Biochemist: The target is a bacterial DUF3024 domain-containing protein.

Target sequence: MSDWHDELEFALLPLEDAKIDSDCMTSVISNALREQGIFHQCRIGYAEDRLSRMVTAPHCWIELEQGWCIDIRLRQWLGDEDDLPHGVFQPSNYPRVRYQGTAWLVPHLEVEDLRAMTNDAYSKVKLPWLAGRARAA

Starting binder: SGMEIIARKLDEIEELEELKEYPDNYGEILKVLDEAIDKVKNGRKGLINDDRINILTKIYERLKELVESH

The predicted pose of the binder on its target:
Amino acid sequence: MSDWHDELEFALLPLEDAKIDSDCMTSVISNALREQGIFHQCRIGYAEDRLSRMVTAPHCWIELEQGWCIDIRLRQWLGDEDDLPHGVFQPSNYPRVRYQGTAWLVPHLEVEDLRAMTNDAYSKVKLPWLAGRARAA
Amino acid sequence: SGMEIIARKLDEIEELEELKEYPDNYGEILKVLDEAIDKVKNGRKGLINDDRINILTKIYERLKELVESH
């Protein structure tokens, strides 16, 4: 659902300025998703810009259902360009970039750790409700 | 880093059942990263973070030790 994906991207804005790389960022976002019961798979591998031929590794990102991904750290390494993905997106809309990776199991992190890792920005992250799930009272 | 957190948690394992929470695909992870290293060796521009790869290698080696010792 693209409205939910836009809301998810907006909910992640507080993390944009956190001084952590893709592995820590993936861990933080995964723990937020897990707390809300949102299915996802963390990935680790590399990303390649087919135009510049630049490769960044290790790189971490999140795969959601139905071909959506979360990555808010790729442009930091491959460049701040519109044709490179950032946020919550479908990789099919960004054919310039190749992601290659495998499953990565991220451990559970306590809220205190998530706040420390993000200089308290984690406290501002409020993920949108995902349609089709029962809401806890 | 998330990788350093995993390495630290592995040092705290006391029971073999706790290993079930750590998939044994770190060899696959390192093979994927070798593809990136090879691309850079073959002329691609590369931003390879050797410190992170070293941590992943240590995680792989530690998991092998724990499995072999149990």

All structures and outcomes here are computational predictions about the interface, not measurements.

The first step puts glutamate in place of binder Met3, which rests against target Asp23. What happens?

Structural biologist: Predicted affinity is lower, so Met3 stays. Glu3 touches target Asp23 and Cys24, and binder Ile6 and Tyr26 lose contacts with target Trp104. Repulsion between the glutamate and Asp23 is a likely cause.

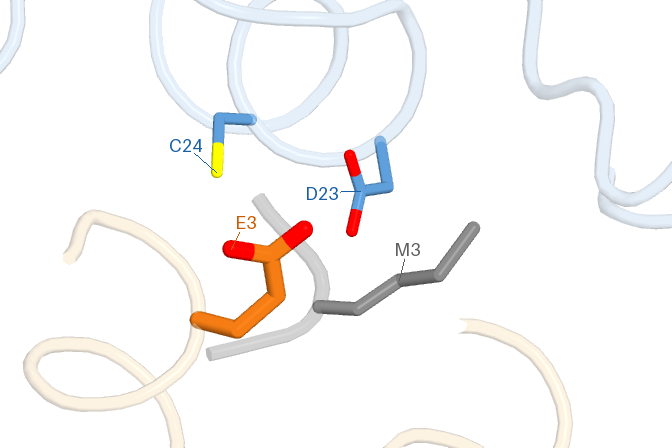
Glutamate (orange) in place of Met3 (gray), with target Asp23 and Cys24 in blue and the old binder overlaid on the new pose. Here and below, any dashes link polar atoms that lie close in one sampled model; the text counts only contacts that most of the models share.

Biochemist: Binder Asn25, in helix 2, hydrogen-bonds to the backbone of target Ala103. What about threonine in its place?

Structural biologist: That is predicted to destabilize the complex greatly. Thr25 only grazes Ala103, probably because its hydroxyl cannot reach as far as the amide does.

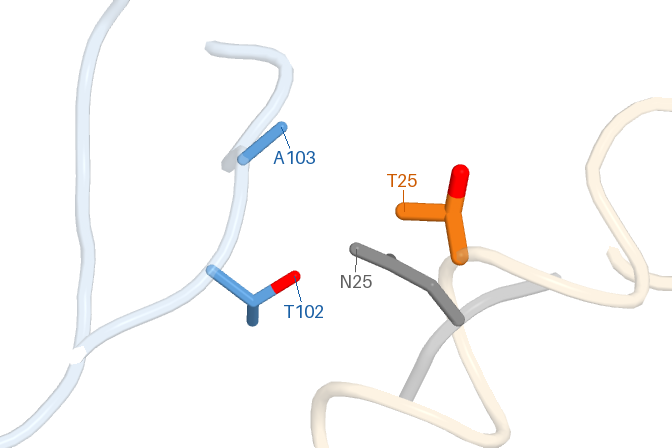
Threonine in place of Asn25, near target Thr102 and Ala103.

Biochemist: And arginine in place of Gly46, on the binder's strand, just brushing target Val55?

Structural biologist: It is predicted to impair binding. Arg46 finds no lasting partner, binder Lys45 loses its backbone hydrogen bond to Val55, and binder Arg44 its salt bridge to target Glu48. A large side chain may disturb the strand pairing.

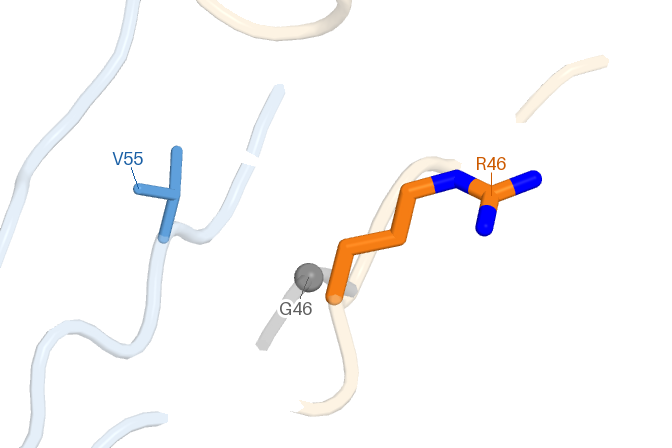
Arginine in place of Gly46, near target Val55.

Biochemist: Binder Val32 lies against target Tyr46 and Gln100. How does tryptophan fare in its place?

Structural biologist: The change is predicted to be neutral and isn't kept. Trp32 covers target Gln100, Gly101 and Thr102 but leaves Tyr46, while binder Glu28 gains a hydrogen bond to Thr102. The gains and losses may cancel.

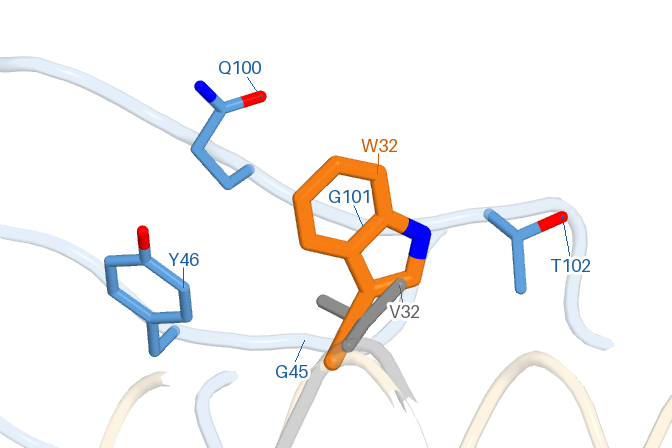
Tryptophan in place of Val32, near target Tyr46, Gln100, Gly101 and Thr102.

Biochemist: One turn along, binder Ala36 also touches target Tyr46. What does leucine do in its place?

Structural biologist: Predicted affinity is far lower. The binder can't be placed reliably, so its contacts are unknown, and crowding is only a guess.

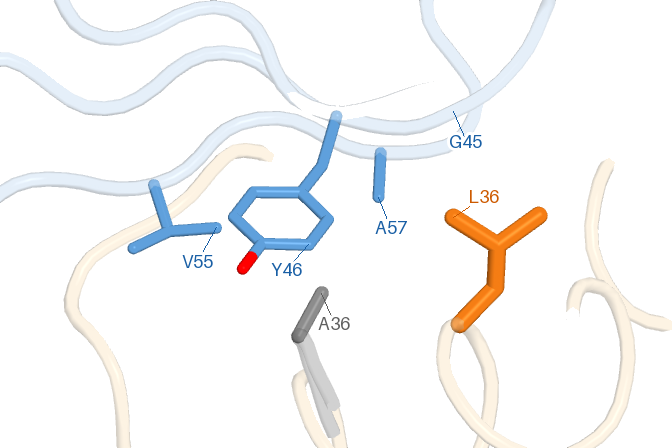
Leucine in place of Ala36, overlaid on the earlier pose, near target Gly45, Tyr46, Val55 and Ala57.

Biochemist: What about aspartate in place of binder Gly2, whose backbone hydrogen-bonds to target Asp23?

Structural biologist: Predicted binding hardly moves, and glycine stays. Asp2 bonds to target Ser27 instead, and binder Tyr26 swaps its hydrogen bond to target Trp104 for packing. It looks like an even trade.

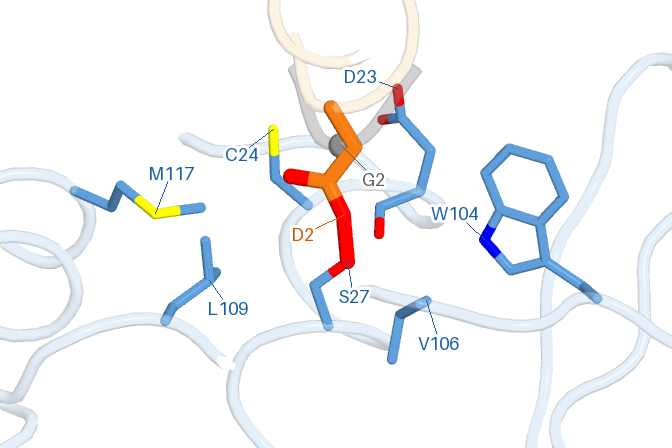
Aspartate in place of Gly2, near target Asp23, Ser27 and Trp104.

Biochemist: Binder Asn49, in a loop, pairs backbone to backbone with target Ala57. Suppose aspartate takes its place?

Structural biologist: Predicted affinity is about the same. The backbone bond survives, as it needs no particular side chain. Asp49 sits near the like-charged target Asp21, but binder Arg52 gains a salt bridge to that residue, perhaps compensating.

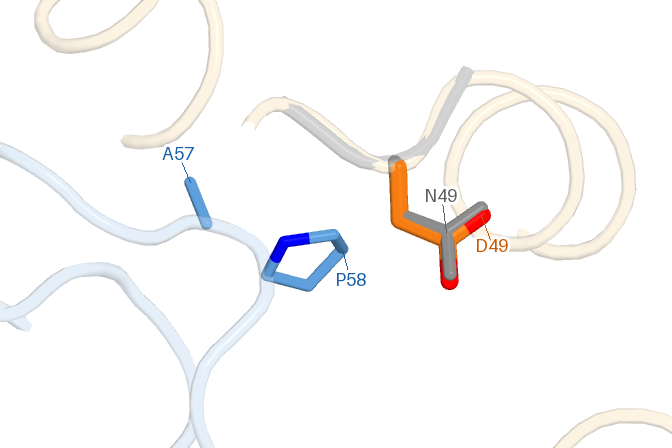
Aspartate in place of Asn49, near target Ala57 and Pro58.

Biochemist: The next step puts isoleucine in place of binder Lys9, which leans on target Pro107 from helix 1.

Structural biologist: That is predicted to be strongly deleterious. Ile9 touches target Trp104 and Pro107, but the binder shifts: its Ile6 leaves Pro107 and its Tyr26 loses the bond to Trp104. The bulky, branched side chain may fit only at its neighbours' expense.

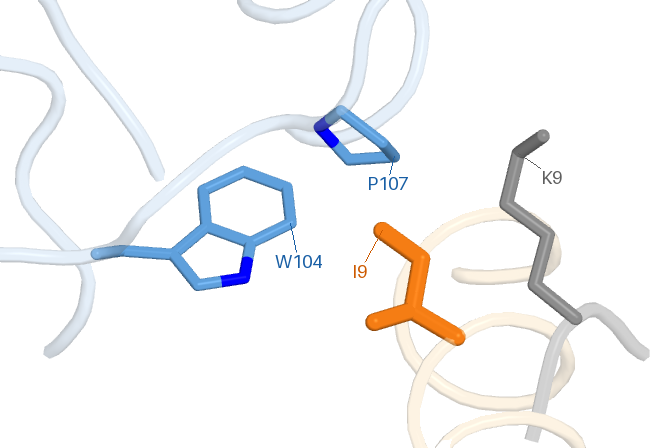
Isoleucine in place of Lys9, near target Trp104 and Pro107, with the old binder overlaid on the new pose.

Biochemist: In helix 3, binder Arg52 forms a salt bridge with target Asp23 and touches target Pro58. What about lysine in its place?

Structural biologist: It is predicted to improve binding, and this becomes the current lead. Lys52 bridges target Asp21 as well as Asp23, and lies against Asp23 and Pro58. Its compact charged tip probably fits better between these acids.

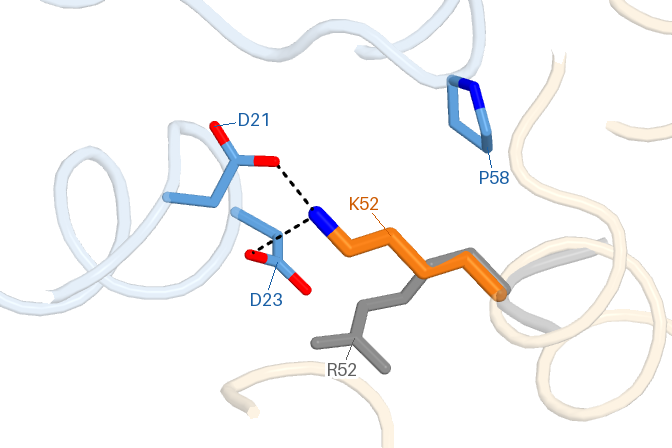
Lysine in place of Arg52, near target Asp21, Asp23 and Pro58.

Biochemist: With Lys52 carried forward, what about methionine in place of binder Ile55, which has no stable contact with the target?

Structural biologist: Predicted affinity falls. Met55 makes none either, and binder Val32 gains a contact with target Gln100. The contacts don't explain the loss.

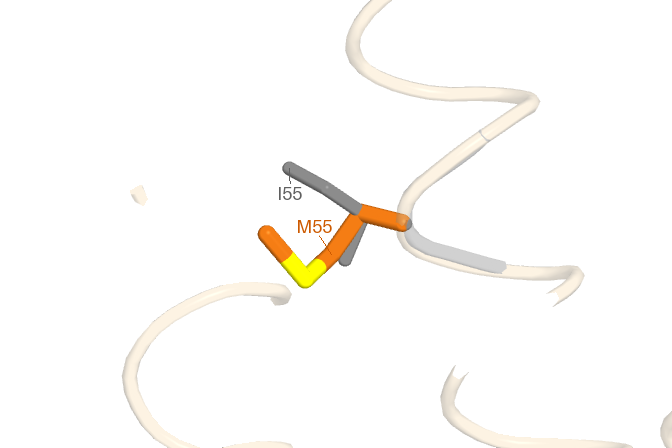
Methionine in place of Ile55, with no target residue close enough to show.

Biochemist: Binder Glu35 lies against target Tyr46 and hydrogen-bonds to it. And with leucine in its place?

Structural biologist: The change is predicted to be neutral, so Glu35 remains. Leu35 scarcely reaches the ring, suggesting that the glutamate's contacts add little.

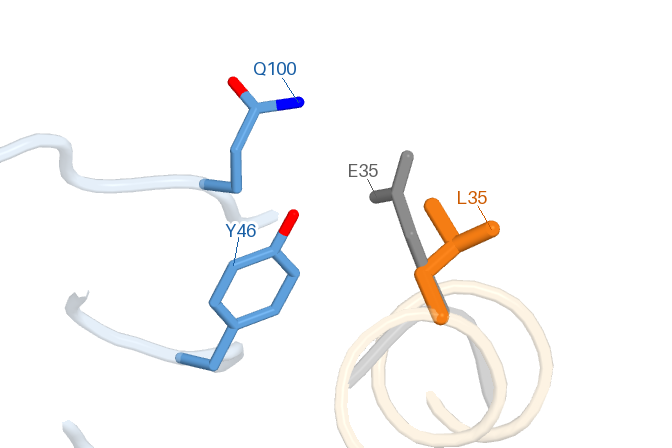
Leucine in place of Glu35, near target Tyr46 and Gln100.

Biochemist: Binder Arg44, in a loop, forms a salt bridge with target Glu48 but rests against the positive target Arg53. How does serine do in its place?

Structural biologist: It is predicted to destabilize the complex. Ser44 only skims those residues and target Val55. Losing the bridge and packing seems to outweigh both the relief from repulsion and a new backbone bond from binder Lys45 to Arg53.

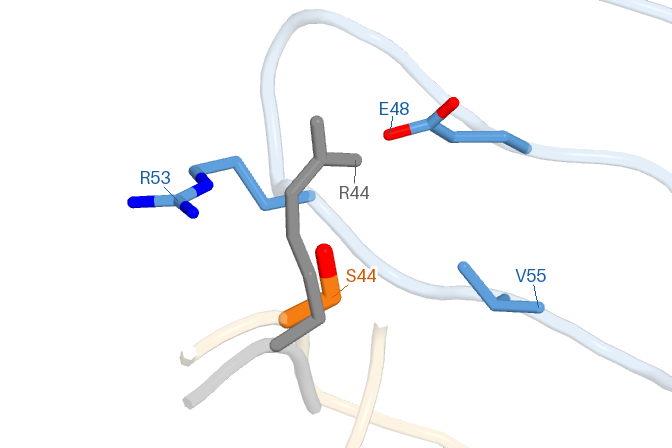
Serine in place of Arg44, near target Glu48, Arg53 and Val55.

Biochemist: What about isoleucine in place of binder Ala36, against target Tyr46?

Structural biologist: That is predicted to impair binding severely. Ile36 meets target Ala57 and Pro58 instead, binder Val32 leaves Tyr46, and binder Asn25 loses its bond to target Ala103. The added bulk probably displaces helix 2.

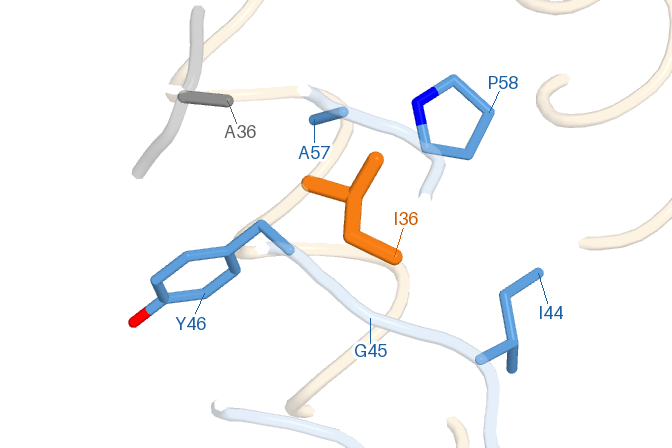
Isoleucine in place of Ala36, near target Tyr46, Ala57 and Pro58, with the old binder overlaid on the new pose.

Biochemist: And flexible, unbranched methionine in place of that same Ala36?

Structural biologist: Predicted affinity is again much lower. Met36 reaches target Gly45, Tyr46, Ala57 and Pro58, but binder Leu33 loses Gly45 and Pro58, and binder Val32 loses Tyr46. Together with leucine and isoleucine, this suggests there is room only for something small.

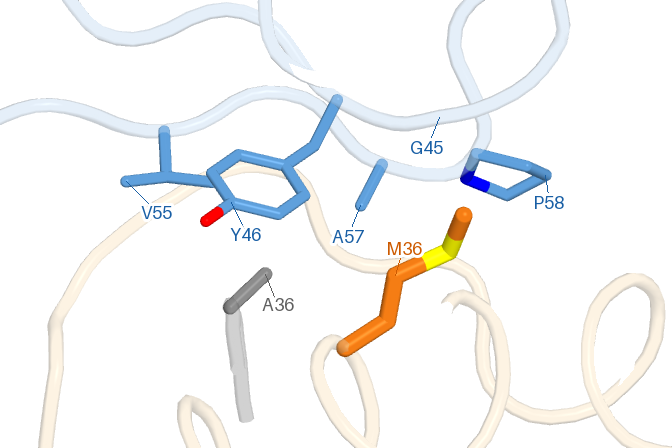
Methionine in place of Ala36, near target Gly45, Tyr46, Ala57 and Pro58.

Biochemist: Binder Lys52 pairs with target Asp21 and Asp23 and touches target Pro58. What does serine do in its place?

Structural biologist: It is predicted to be deleterious. Ser52 keeps only the Pro58 contact, supporting the idea that these acids favor a positive charge with enough reach.

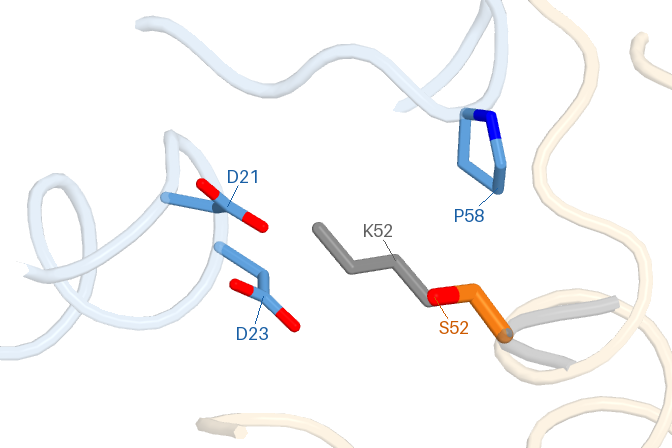
Serine in place of Lys52, near target Asp21, Asp23 and Pro58.

Biochemist: Farther along helix 3, binder Leu66 has no lasting contact with the target. What about arginine in its place?

Structural biologist: Predicted affinity is higher, so Arg66 joins Lys52 in the current lead. Arg66 doesn't engage the target either. Elsewhere, binder Lys9 gains a salt bridge to target Asp113, binder Leu10 meets target Pro107, and binder Asn25 bonds to the backbone of target Leu105, while binder Leu56 leaves target Ile44. The effect seems indirect, perhaps through how the helices settle.

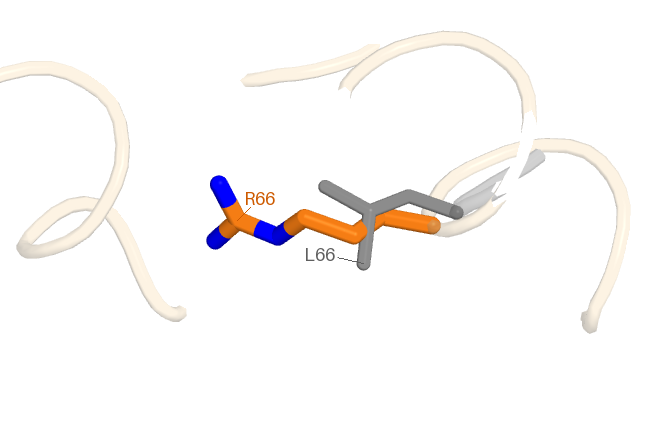
Arginine in place of Leu66, with no target residue close enough to show.

Biochemist: From there, what about isoleucine in place of binder Glu21, which just grazes target Leu105?

Structural biologist: Predicted binding is essentially unchanged, and Glu21 stays. Ile21 does settle against Leu105, but that contact may be too peripheral to matter.

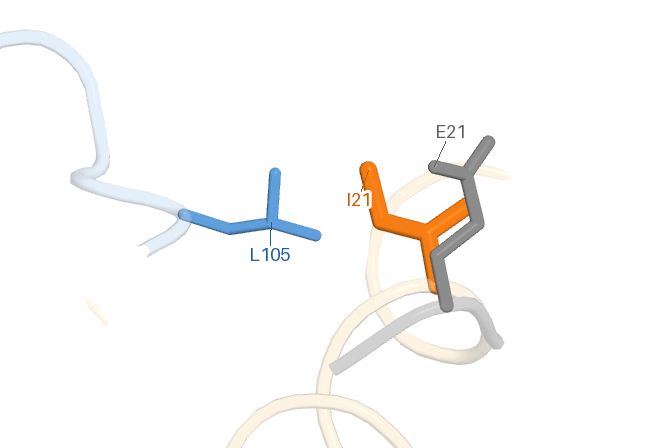
Isoleucine in place of Glu21, near target Leu105.

Biochemist: Binder Lys9 now touches target Pro107 and Leu109 and pairs with target Asp113. How does valine fare in its place?

Structural biologist: It is predicted to be neutral and isn't adopted. Val9 keeps the packing without the salt bridge, so the charge seems dispensable. Being smaller than isoleucine may help it fit, though the two changes are made in different leads.

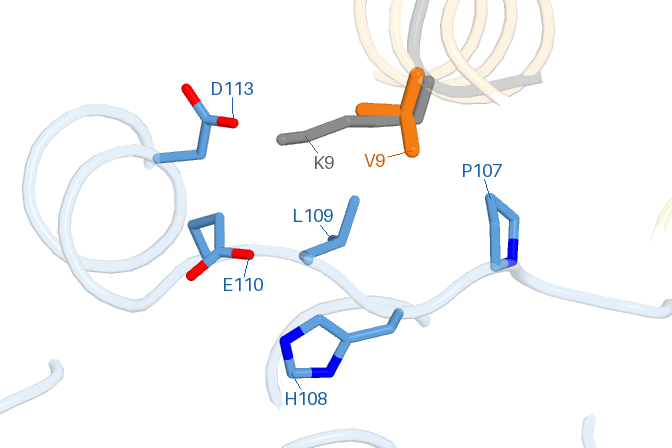
Valine in place of Lys9, near target Pro107, Leu109 and Asp113.

Biochemist: And lysine in place of binder Arg8, which has no consistent partner on the target?

Structural biologist: Predicted affinity holds level, and Arg8 stays. Lys8 has no partner either and keeps the charge, so the interface probably feels little difference.

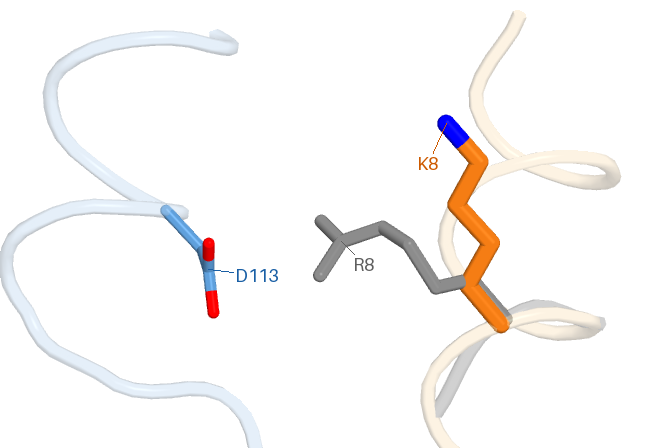
Lysine in place of Arg8, with target Asp113.

Biochemist: Which design is best overall?

Structural biologist: The one with lysine in place of Arg52 and arginine in place of Leu66. Its predicted binding is far better than the starting design's, and its interface is modelled with confidence.

Final binder: SGMEIIARKLDEIEELEELKEYPDNYGEILKVLDEAIDKVKNGRKGLINDDKINILTKIYERLKERVESH

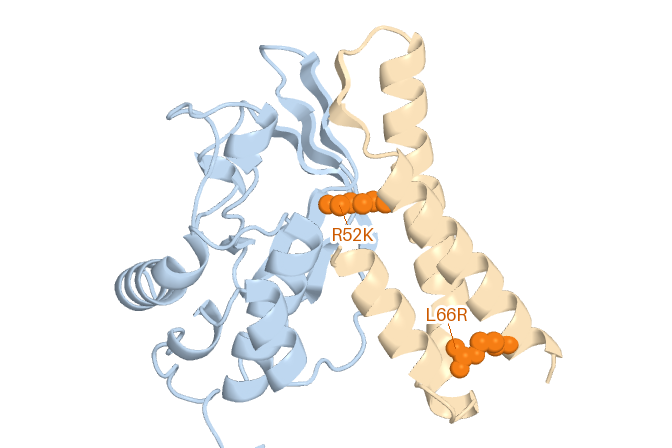
The final complex, with the target pale blue, the binder pale orange, and binder Lys52 and Arg66 as orange spheres.

Biochemist: So what does this target want from a binder?

Structural biologist: The predictions favor a close fit along binder helix 2: hydrophobic Ile29, Val32 and Leu33 and a small Ala36 against the surface around target Ile44, Gly45, Tyr46 and Pro58. Binder Asn25 supplies an amide for the target backbone, while binder Met3, Ile6, Leu10 and Tyr26 cover target Trp104 and Pro107. Binder Lys45, Leu47 and Asn49 pair with the backbone of target Val55 and Ala57. Many of these positions are never varied, so their roles are inferred from contacts alone.

They also favor positive charges facing the target's acids, with binder Lys52 at Asp21 and Asp23 and binder Arg44 at Glu48. Away from the interface, arginine is preferred to leucine at binder position 66, and isoleucine to methionine at 55.

On the binder, they argue against bulk at 36, glutamate at 3, isoleucine at 9, threonine at 25, arginine at 46 and serine at 44 or 52. Positions 2, 8, 21, 32, 35 and 49 tolerate the changes tried, as 9 tolerates valine, but with no predicted gain.